Side-chain edits in a minibinder against RidA

The target is the enamine deaminase RidA, of the YjgF/YER057c/UK114 family.

Target sequence: MQALNPLSIAAPFGRYSHGVATRGAGRLVLTSGQLGLRADGSLPEGALEQARQCFANCAAILAEAGLSARDVLRVNAFVTDRAYFADYMAARDAFLAGVEVLPASTLVIVSGFTRPEFLVEVELTAMERA

Starting binder sequence: GILEVRFLLPNSKAYAFYYEFLDFAVRQKNVKSYRPKMDKDPESGASLAIVTIEPEGSEDLVAKAEELERRRQ

Folding the sequences together gives this model.
């Protein structure tokens, strides 16, 4: 896995890479978008705890494939308000704290999800290293 | 037997150490499976990660979890 951060464009302003390249075919693992639901269907209050739950759900999915945050190629994230950006980034940065090759990232603000109490959604693309 | 490692997650630093543990765990050759589960600690209300491990070499995982807990404090 190789980070692609050309010096000819503005540097990343967070814990992500502009692009990520891989070599060889490892097992590709994609998550569905994770909402901040706990296993019992309850929802934590606030964007920070929902974002933490989103990443924890992603980590559990990756663990079933024998993968972790280091194997992530791309993070796609969705929040319902700009005010939640810092909370999302705090959860993301904790998830990526030990990662040397940072994944590619997209963060967009959306008008909402399937239920109005959902504030954050996260999906990951990961690949097993050969 | 089955082993269980618990991580209380009251703040971002605790989450960072938890994810470091998961990265270490997936690298161990002699673990048949591990399964993280998120729960809520009834006393503090903080998130609680419970990692169930089916061991063939889980002693390194317990030691790593203890190391990370010392660093967190």
């Amino acid at each position: 896995m190789q980070a692609l951060n050309p010096l000819s464009i503005a540097a990343p302003f967070g814990r992500y890479s502009h692009g990520v390249a891989t070599r060889g075919a490892g097992r590709l693992v994609l998550t569905s978008g994770q909402l901040g639901l706990r296993a019992d269907g309850s929802l934590p209050e606030g964007a920070l705890e929902q974002a933490r739950q989103c990443f924890a759900n992603c980590a559990a999915i990756l663990a079933e494939a024998g993968l972790s945050a280091r194997d992530v190629l791309r993070v796609n994230a969705f929040v319902t308000d700009r005010a939640y950006f810092a909370d999302y980034m705090a959860a993301r940065d904790a998830f990526l704290a030990g990662v040397e090759v940072l994944p590619a990232s997209t963060l967009v603000i959306v008008s909402g999800f399937t239920r109005p109490e959902f504030l954050v959604e996260v999906e990951l693309t990961a690949m097993e290293r050969a | 037997g089955i082993l269980e490692v618990r991580f209380l997650l009251p703040n971002s630093k605790a989450y960072a150490f938890y994810y470091e543990f998961l990265d270490f765990a997936v690298r161990q050759k002699n673990v048949k499976s591990y399964r993280p589960k998120m729960d809520k600690d009834p006393e503090s209300g903080a998130s609680l990660a419970i990692v169930t491990i089916e061991p063939e070499g889980s002693e390194d995982l317990v030691a790593k979890a203890e190391e990370l807990e010392r660093r967190r404090q």

All structures and binding effects here are computed estimates, and confirming them would take experiments.

1. The starting binder is the first template, the best design so far, on which each mutant is built. M38V edits its second strand, where Met38 rests against target Ala56. The mutant ranks far lower, and the prediction cannot place it reliably on the target. Valine is short and branches near the backbone, so it probably cannot reach the surface that the flexible methionine covers.

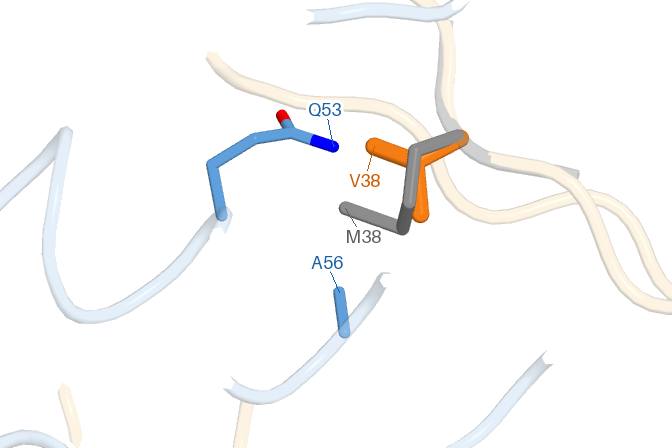
M38V laid onto the template's pose, with the old side chain gray, the new one orange, and target Gln53 and Ala56 blue. These views use one predicted model apiece and draw its polar contacts as dashes; the text goes by what most predictions agree on, which may be fewer bonds.

2. Y34F removes the hydroxyl from binder Tyr34, a second-strand residue lying against target Ala63. Predicted binding is essentially unchanged, and the template stays. Phenylalanine keeps the Ala63 contact while a few contacts shift along the binder's first helix, suggesting that the hydroxyl is dispensable.

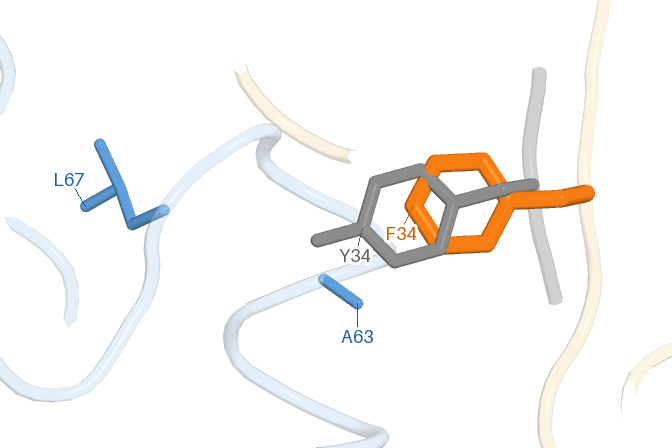
Y34F beside target Ala63 and Leu67.

3. V26I adds a carbon to Val26, which sits in the binder's first helix against the target loop of Gly66, Leu67 and Ser68. The edit is expected to reduce affinity sharply. No dependable bound arrangement emerges, perhaps because the fit against this loop leaves no room for a larger side chain.

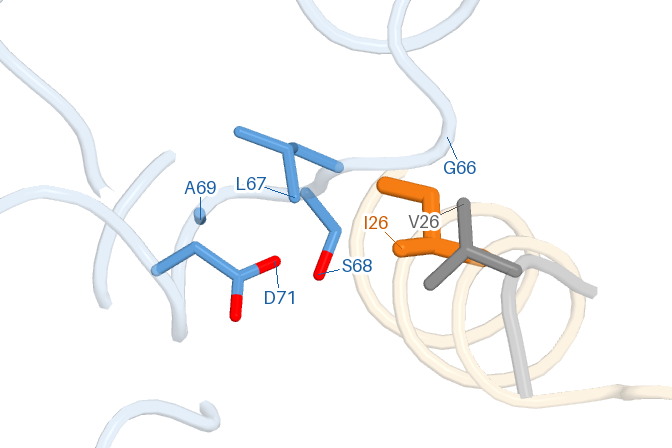
V26I overlaid on the template's pose, near target Gly66, Leu67 and Ser68.

4. N11Q lengthens binder Asn11, a loop residue that only grazes target Arg52. This mutant underperforms badly in silico, and its position on the target becomes uncertain. So faint an original contact does not explain so large a loss.

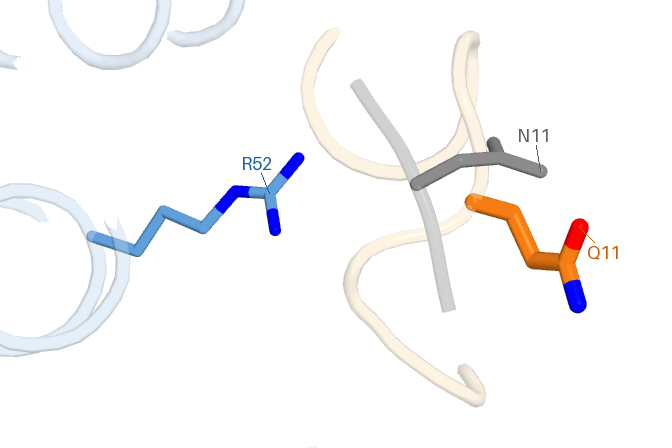
N11Q superimposed on the template's pose, near target Arg52.

5. Y19S removes the ring of Tyr19, in the binder's first helix. The tyrosine nestles among target Phe55, Ala59, Ala94 and Phe95 and hydrogen-bonds to the backbone of Ala56. The result is a much poorer predicted binder, with no convincing docked structure. Serine keeps a hydroxyl but is presumably too short to reach that backbone or cover the hydrophobic patch.

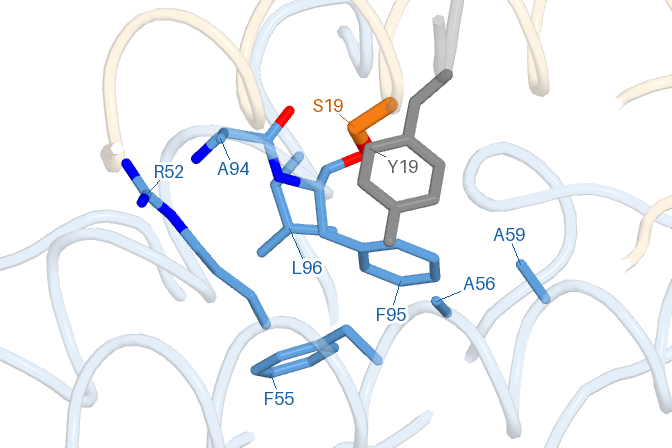
Y19S laid onto the template's pose, among target Phe55, Ala56, Ala59, Ala94 and Phe95.

6. N11D puts a negative charge on binder position 11, where asparagine brushes target Arg52. The edit is predicted to boost binding, and this mutant becomes the template. Asp11 still makes only glancing contact with Arg52. Attraction between their opposite charges may help, and aspartate, unlike glutamine, preserves the original side-chain length.

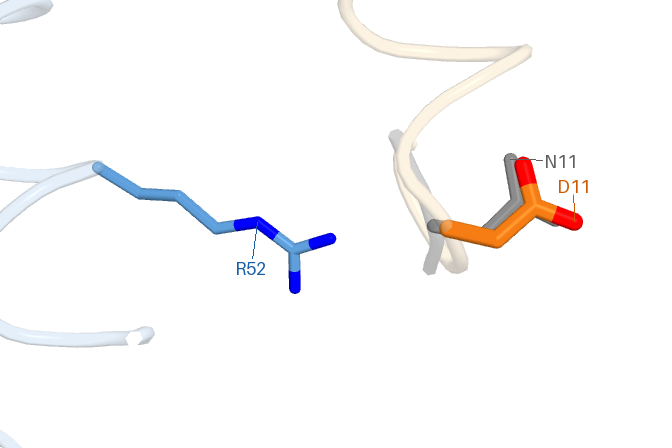
N11D beside target Arg52.

7. Y19W enlarges binder Tyr19, which in this template touches target Ala59 and Phe95 and hydrogen-bonds to the Ala56 backbone. The mutant ranks far lower and finds no clear placement. Tryptophan is bulkier and lacks the hydroxyl. Taken with serine, it suggests that the site needs both tyrosine's shape and its polar tip.

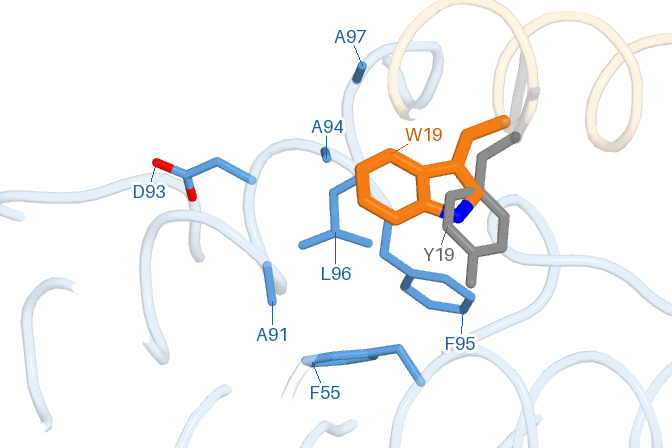
Y19W overlaid on the template's pose, near target Phe55, Ala94 and Phe95.

8. Y34V replaces binder Tyr34, here contacting target Ala63 and hydrogen-bonding to the backbone of Leu67. The mutant outperforms the template in silico and takes its place. Val34 only skims target Ala63 and Glu64, but binder Val26 now meets Ala63, while binder Asp23 touches target Ser68 and binder Arg27 hydrogen-bonds to it. Valine suits strands and may steady the binder's sheet. Those gained contacts cannot be the whole explanation, since Y34F gains them too without benefit.

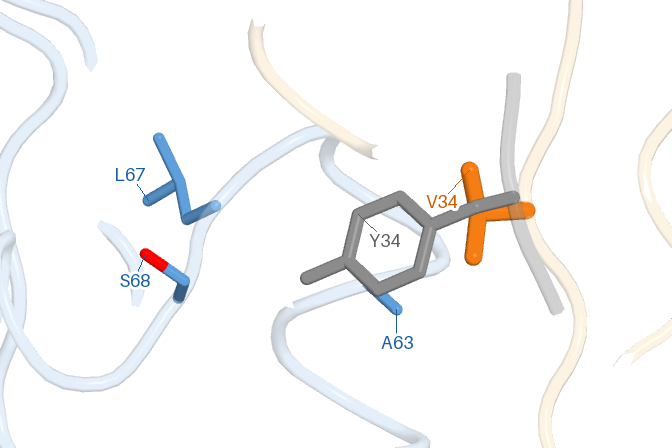
Y34V with target Ala63, Leu67 and Ser68.

9. R27K exchanges one positive residue for another in the binder's first helix. Arg27 hydrogen-bonds to target Ser68, forms a salt bridge with Asp71 and lies against the like-charged Arg70. The edit is predicted to diminish binding greatly. Lysine retains only the salt bridge, so charge alone seems insufficient: arginine's broad, flat end group can engage several neighbors at once.

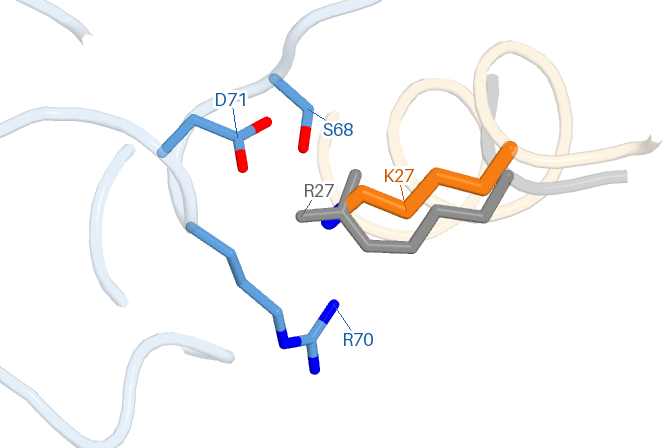
R27K with target Ser68, Arg70 and Asp71.

10. S12T adds a methyl group to Ser12, which hydrogen-bonds from the binder's first helix to target Arg52. The ranking hardly moves, so the template is retained. Threonine makes the same bond, and the site appears to have room for the methyl.

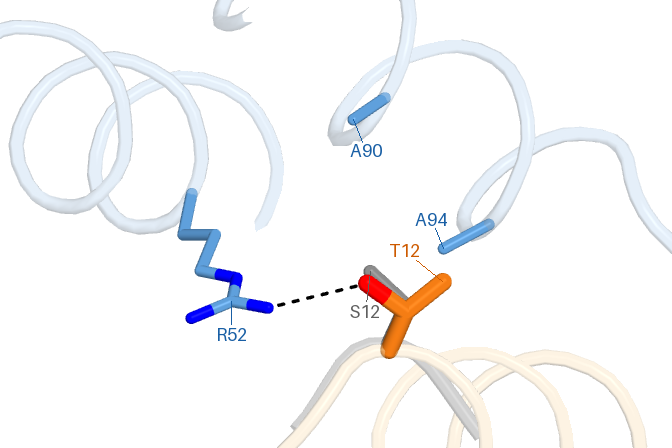
S12T near target Arg52, Ala90 and Ala94.

11. P36L alters the binder's second strand, where Pro36 sits against target Ala60 and Ala63. This is a far poorer predicted binder. Leucine keeps both contacts and adds target Ala59, so lost packing at this position is not the cause. Proline's compact, rigid ring may instead hold the strand in a shape that fits the target helix.

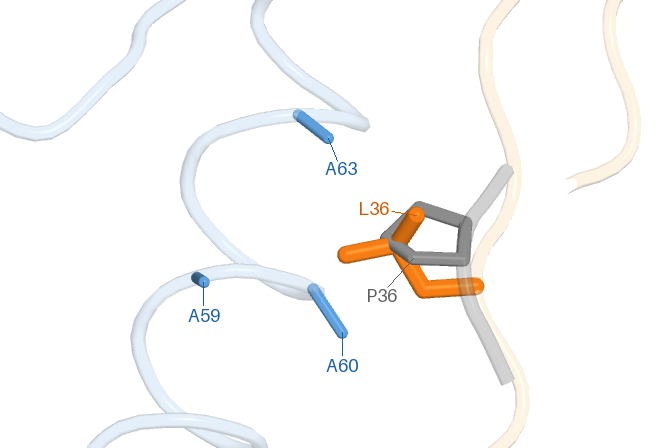
P36L against target Ala59, Ala60 and Ala63.

12. S12W places a large aromatic ring at binder Ser12, the hydrogen-bond partner of target Arg52. Expected affinity stays about level, and the edit is not kept. Tryptophan gives up that bond for one to the backbone of target Ala90, and lies across Ala90, Asp93, Ala94 and Ala97. The gains and losses may cancel, or this position may contribute little.

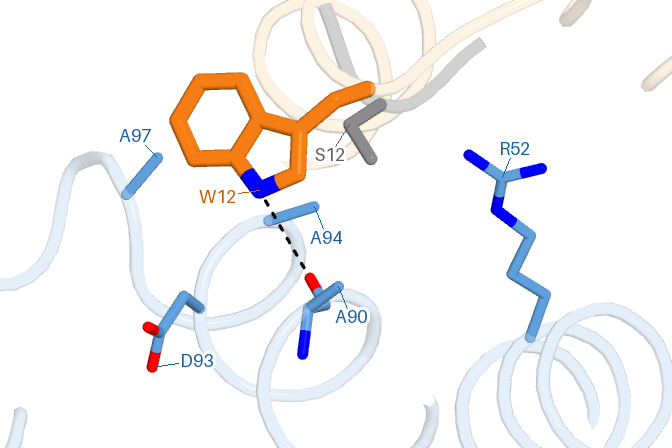
S12W with target Arg52, Ala90, Asp93, Ala94 and Ala97.

13. V34A trims binder Val34, which lightly touches target Ala63 and Glu64. The mutant underperforms in silico. Ala34 still grazes Ala63, and binder Arg35 gains a salt bridge to Glu64. However, binder Tyr19 loses contact with target Ala59 and Ala94, as does binder Val26 with Ala63. Alanine favors strands less than valine, tyrosine or phenylalanine, so the sheet may support the binding helix less well.

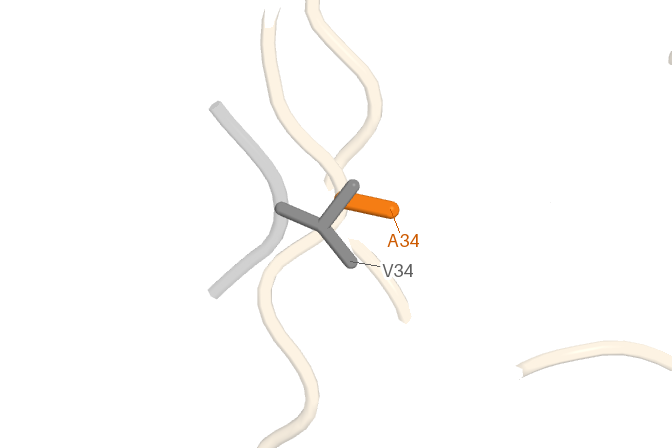
V34A, with no target residue close enough to draw.

14. Y19E puts an acid in place of binder Tyr19, whose ring contacts target Phe55, Ala59, Ala94 and Phe95 and whose hydroxyl bonds to the Ala56 backbone. The edit is expected to reduce affinity severely, and no reliable complex is predicted. Burying a charge in a hydrophobic patch is costly, and glutamate, like serine and tryptophan, probably cannot reproduce tyrosine's fit.

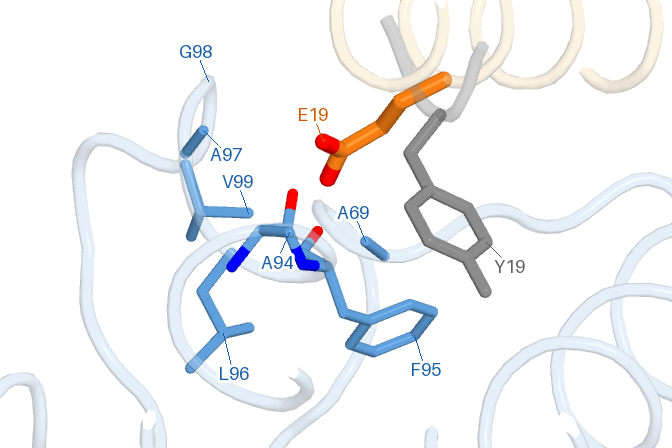
Y19E superimposed on the template's pose, near target Ala94, Phe95 and Leu96.

15. P10E changes binder Pro10, a loop residue at the fringe of target Arg52. Mutant and template rank about equally, and the template stands. Glu10 makes no consistent target contact, and binder Arg27 loses its hydrogen bond to target Ser68. An extra negative charge in this loop apparently brings no automatic benefit.

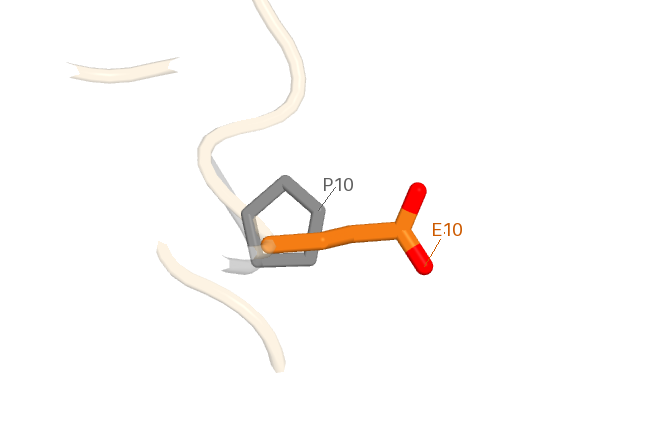
P10E, with no target residue near enough to show.

16. S47A takes the hydroxyl from Ser47, which just reaches target Glu49 from the binder's third strand. The mutant ranks lower. Alanine has no lasting contact with the target. The hydroxyl may offer a useful polar interaction, though such a marginal contact is thin evidence.

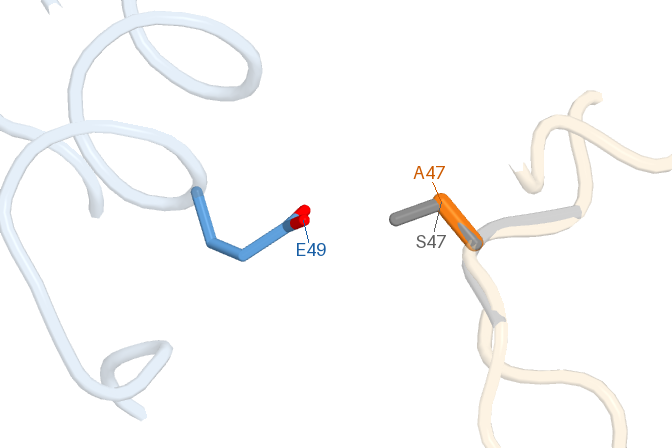
S47A near target Glu49.

17. D39L replaces Asp39, a residue of the binder's second strand with no regular partner on the target. The edit is expected to enhance affinity and joins the template. Leu39 rests on target Asp40, while target Ala39 gains contact with binder Lys37 and a backbone-to-backbone hydrogen bond with binder Met38. Binder Tyr19 also settles against target Ala56, and the charges of binder Lys40 and target Arg38 are no longer close. Removing an acid near Asp40 plausibly lets the strand approach this target loop.

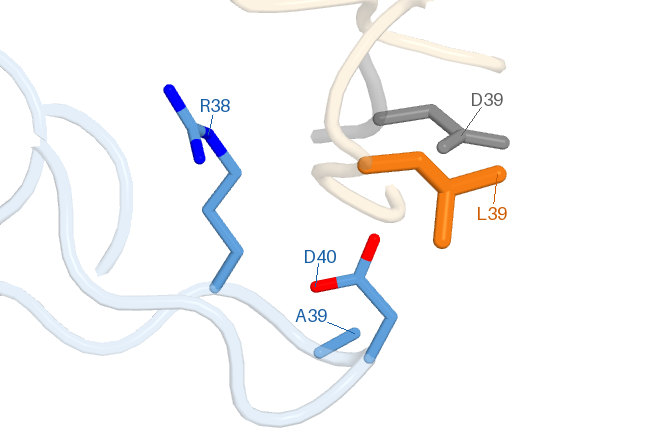
D39L with target Arg38, Ala39 and Asp40.

18. K40W edits binder Lys40, which lies along target Arg38 and hydrogen-bonds through its backbone to target Asp40. The edit is predicted to diminish binding steeply, leaving no trustworthy bound structure. The rigid ring may crowd a loop that accommodates the slender lysine.

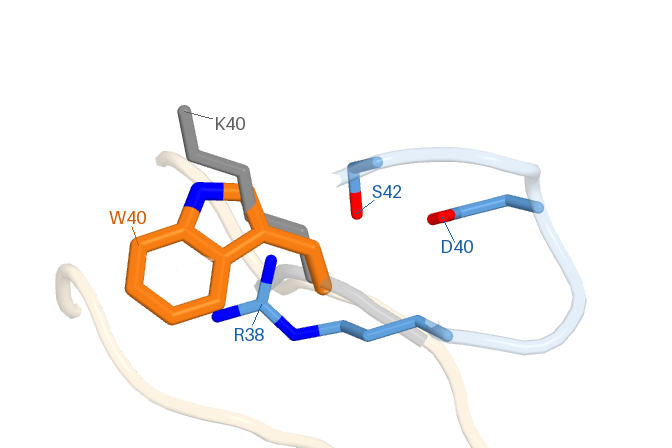
K40W laid onto the template's pose, near target Arg38, Asp40 and Ser42.

The best design overall is mutant 17, which carries N11D, Y34V and D39L and is a far better predicted binder than the start.

Final binder sequence: GILEVRFLLPDSKAYAFYYEFLDFAVRQKNVKSVRPKMLKDPESGASLAIVTIEPEGSEDLVAKAEELERRRQ

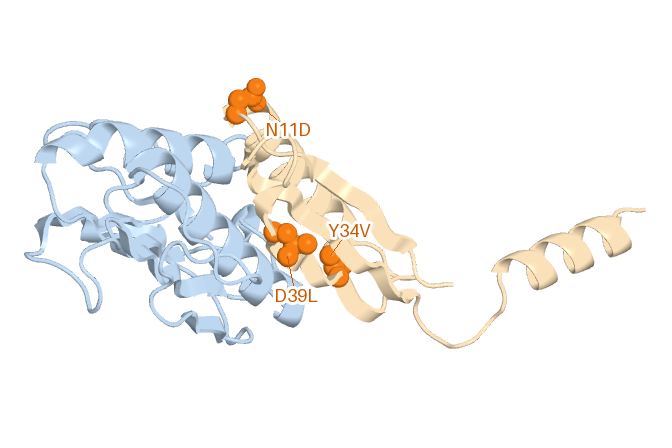
The final complex, with the target pale blue, the binder pale orange and the side chains that differ from the start as orange spheres.

The predictions favor a binder that meets RidA with its first helix and second strand. On the helix, they call for tyrosine at 19 to cover the target's Phe55 and Phe95 patch and bond to its Ala56 backbone, compact valine at 26 against target Gly66 and Leu67, and arginine at 27 to engage target Ser68 and Asp71. Binder Tyr15 meets target Arg52, and binder Asp23 meets target Ser68 and Arg70, though neither is tested by an edit.

On the binder's strand, the preferred residues are valine at 34, proline at 36 and methionine at 38 along the target's alanine-rich helix, then leucine rather than aspartate at 39 and slender lysine at 40 beside the target's Arg38 to Asp40 loop. Elsewhere in the binder, a short acid at 11 and serine at 47 are favored, while 10 and 12 tolerate the edits tried.

The predictions argue against replacing binder Tyr19, adding bulk at 26, 36 or 40, lengthening 11, shortening 38, or reducing 34 to alanine. Even conservative edits such as V26I and R27K carry a large predicted cost, so this surface appears to reward precise fit more than added contact.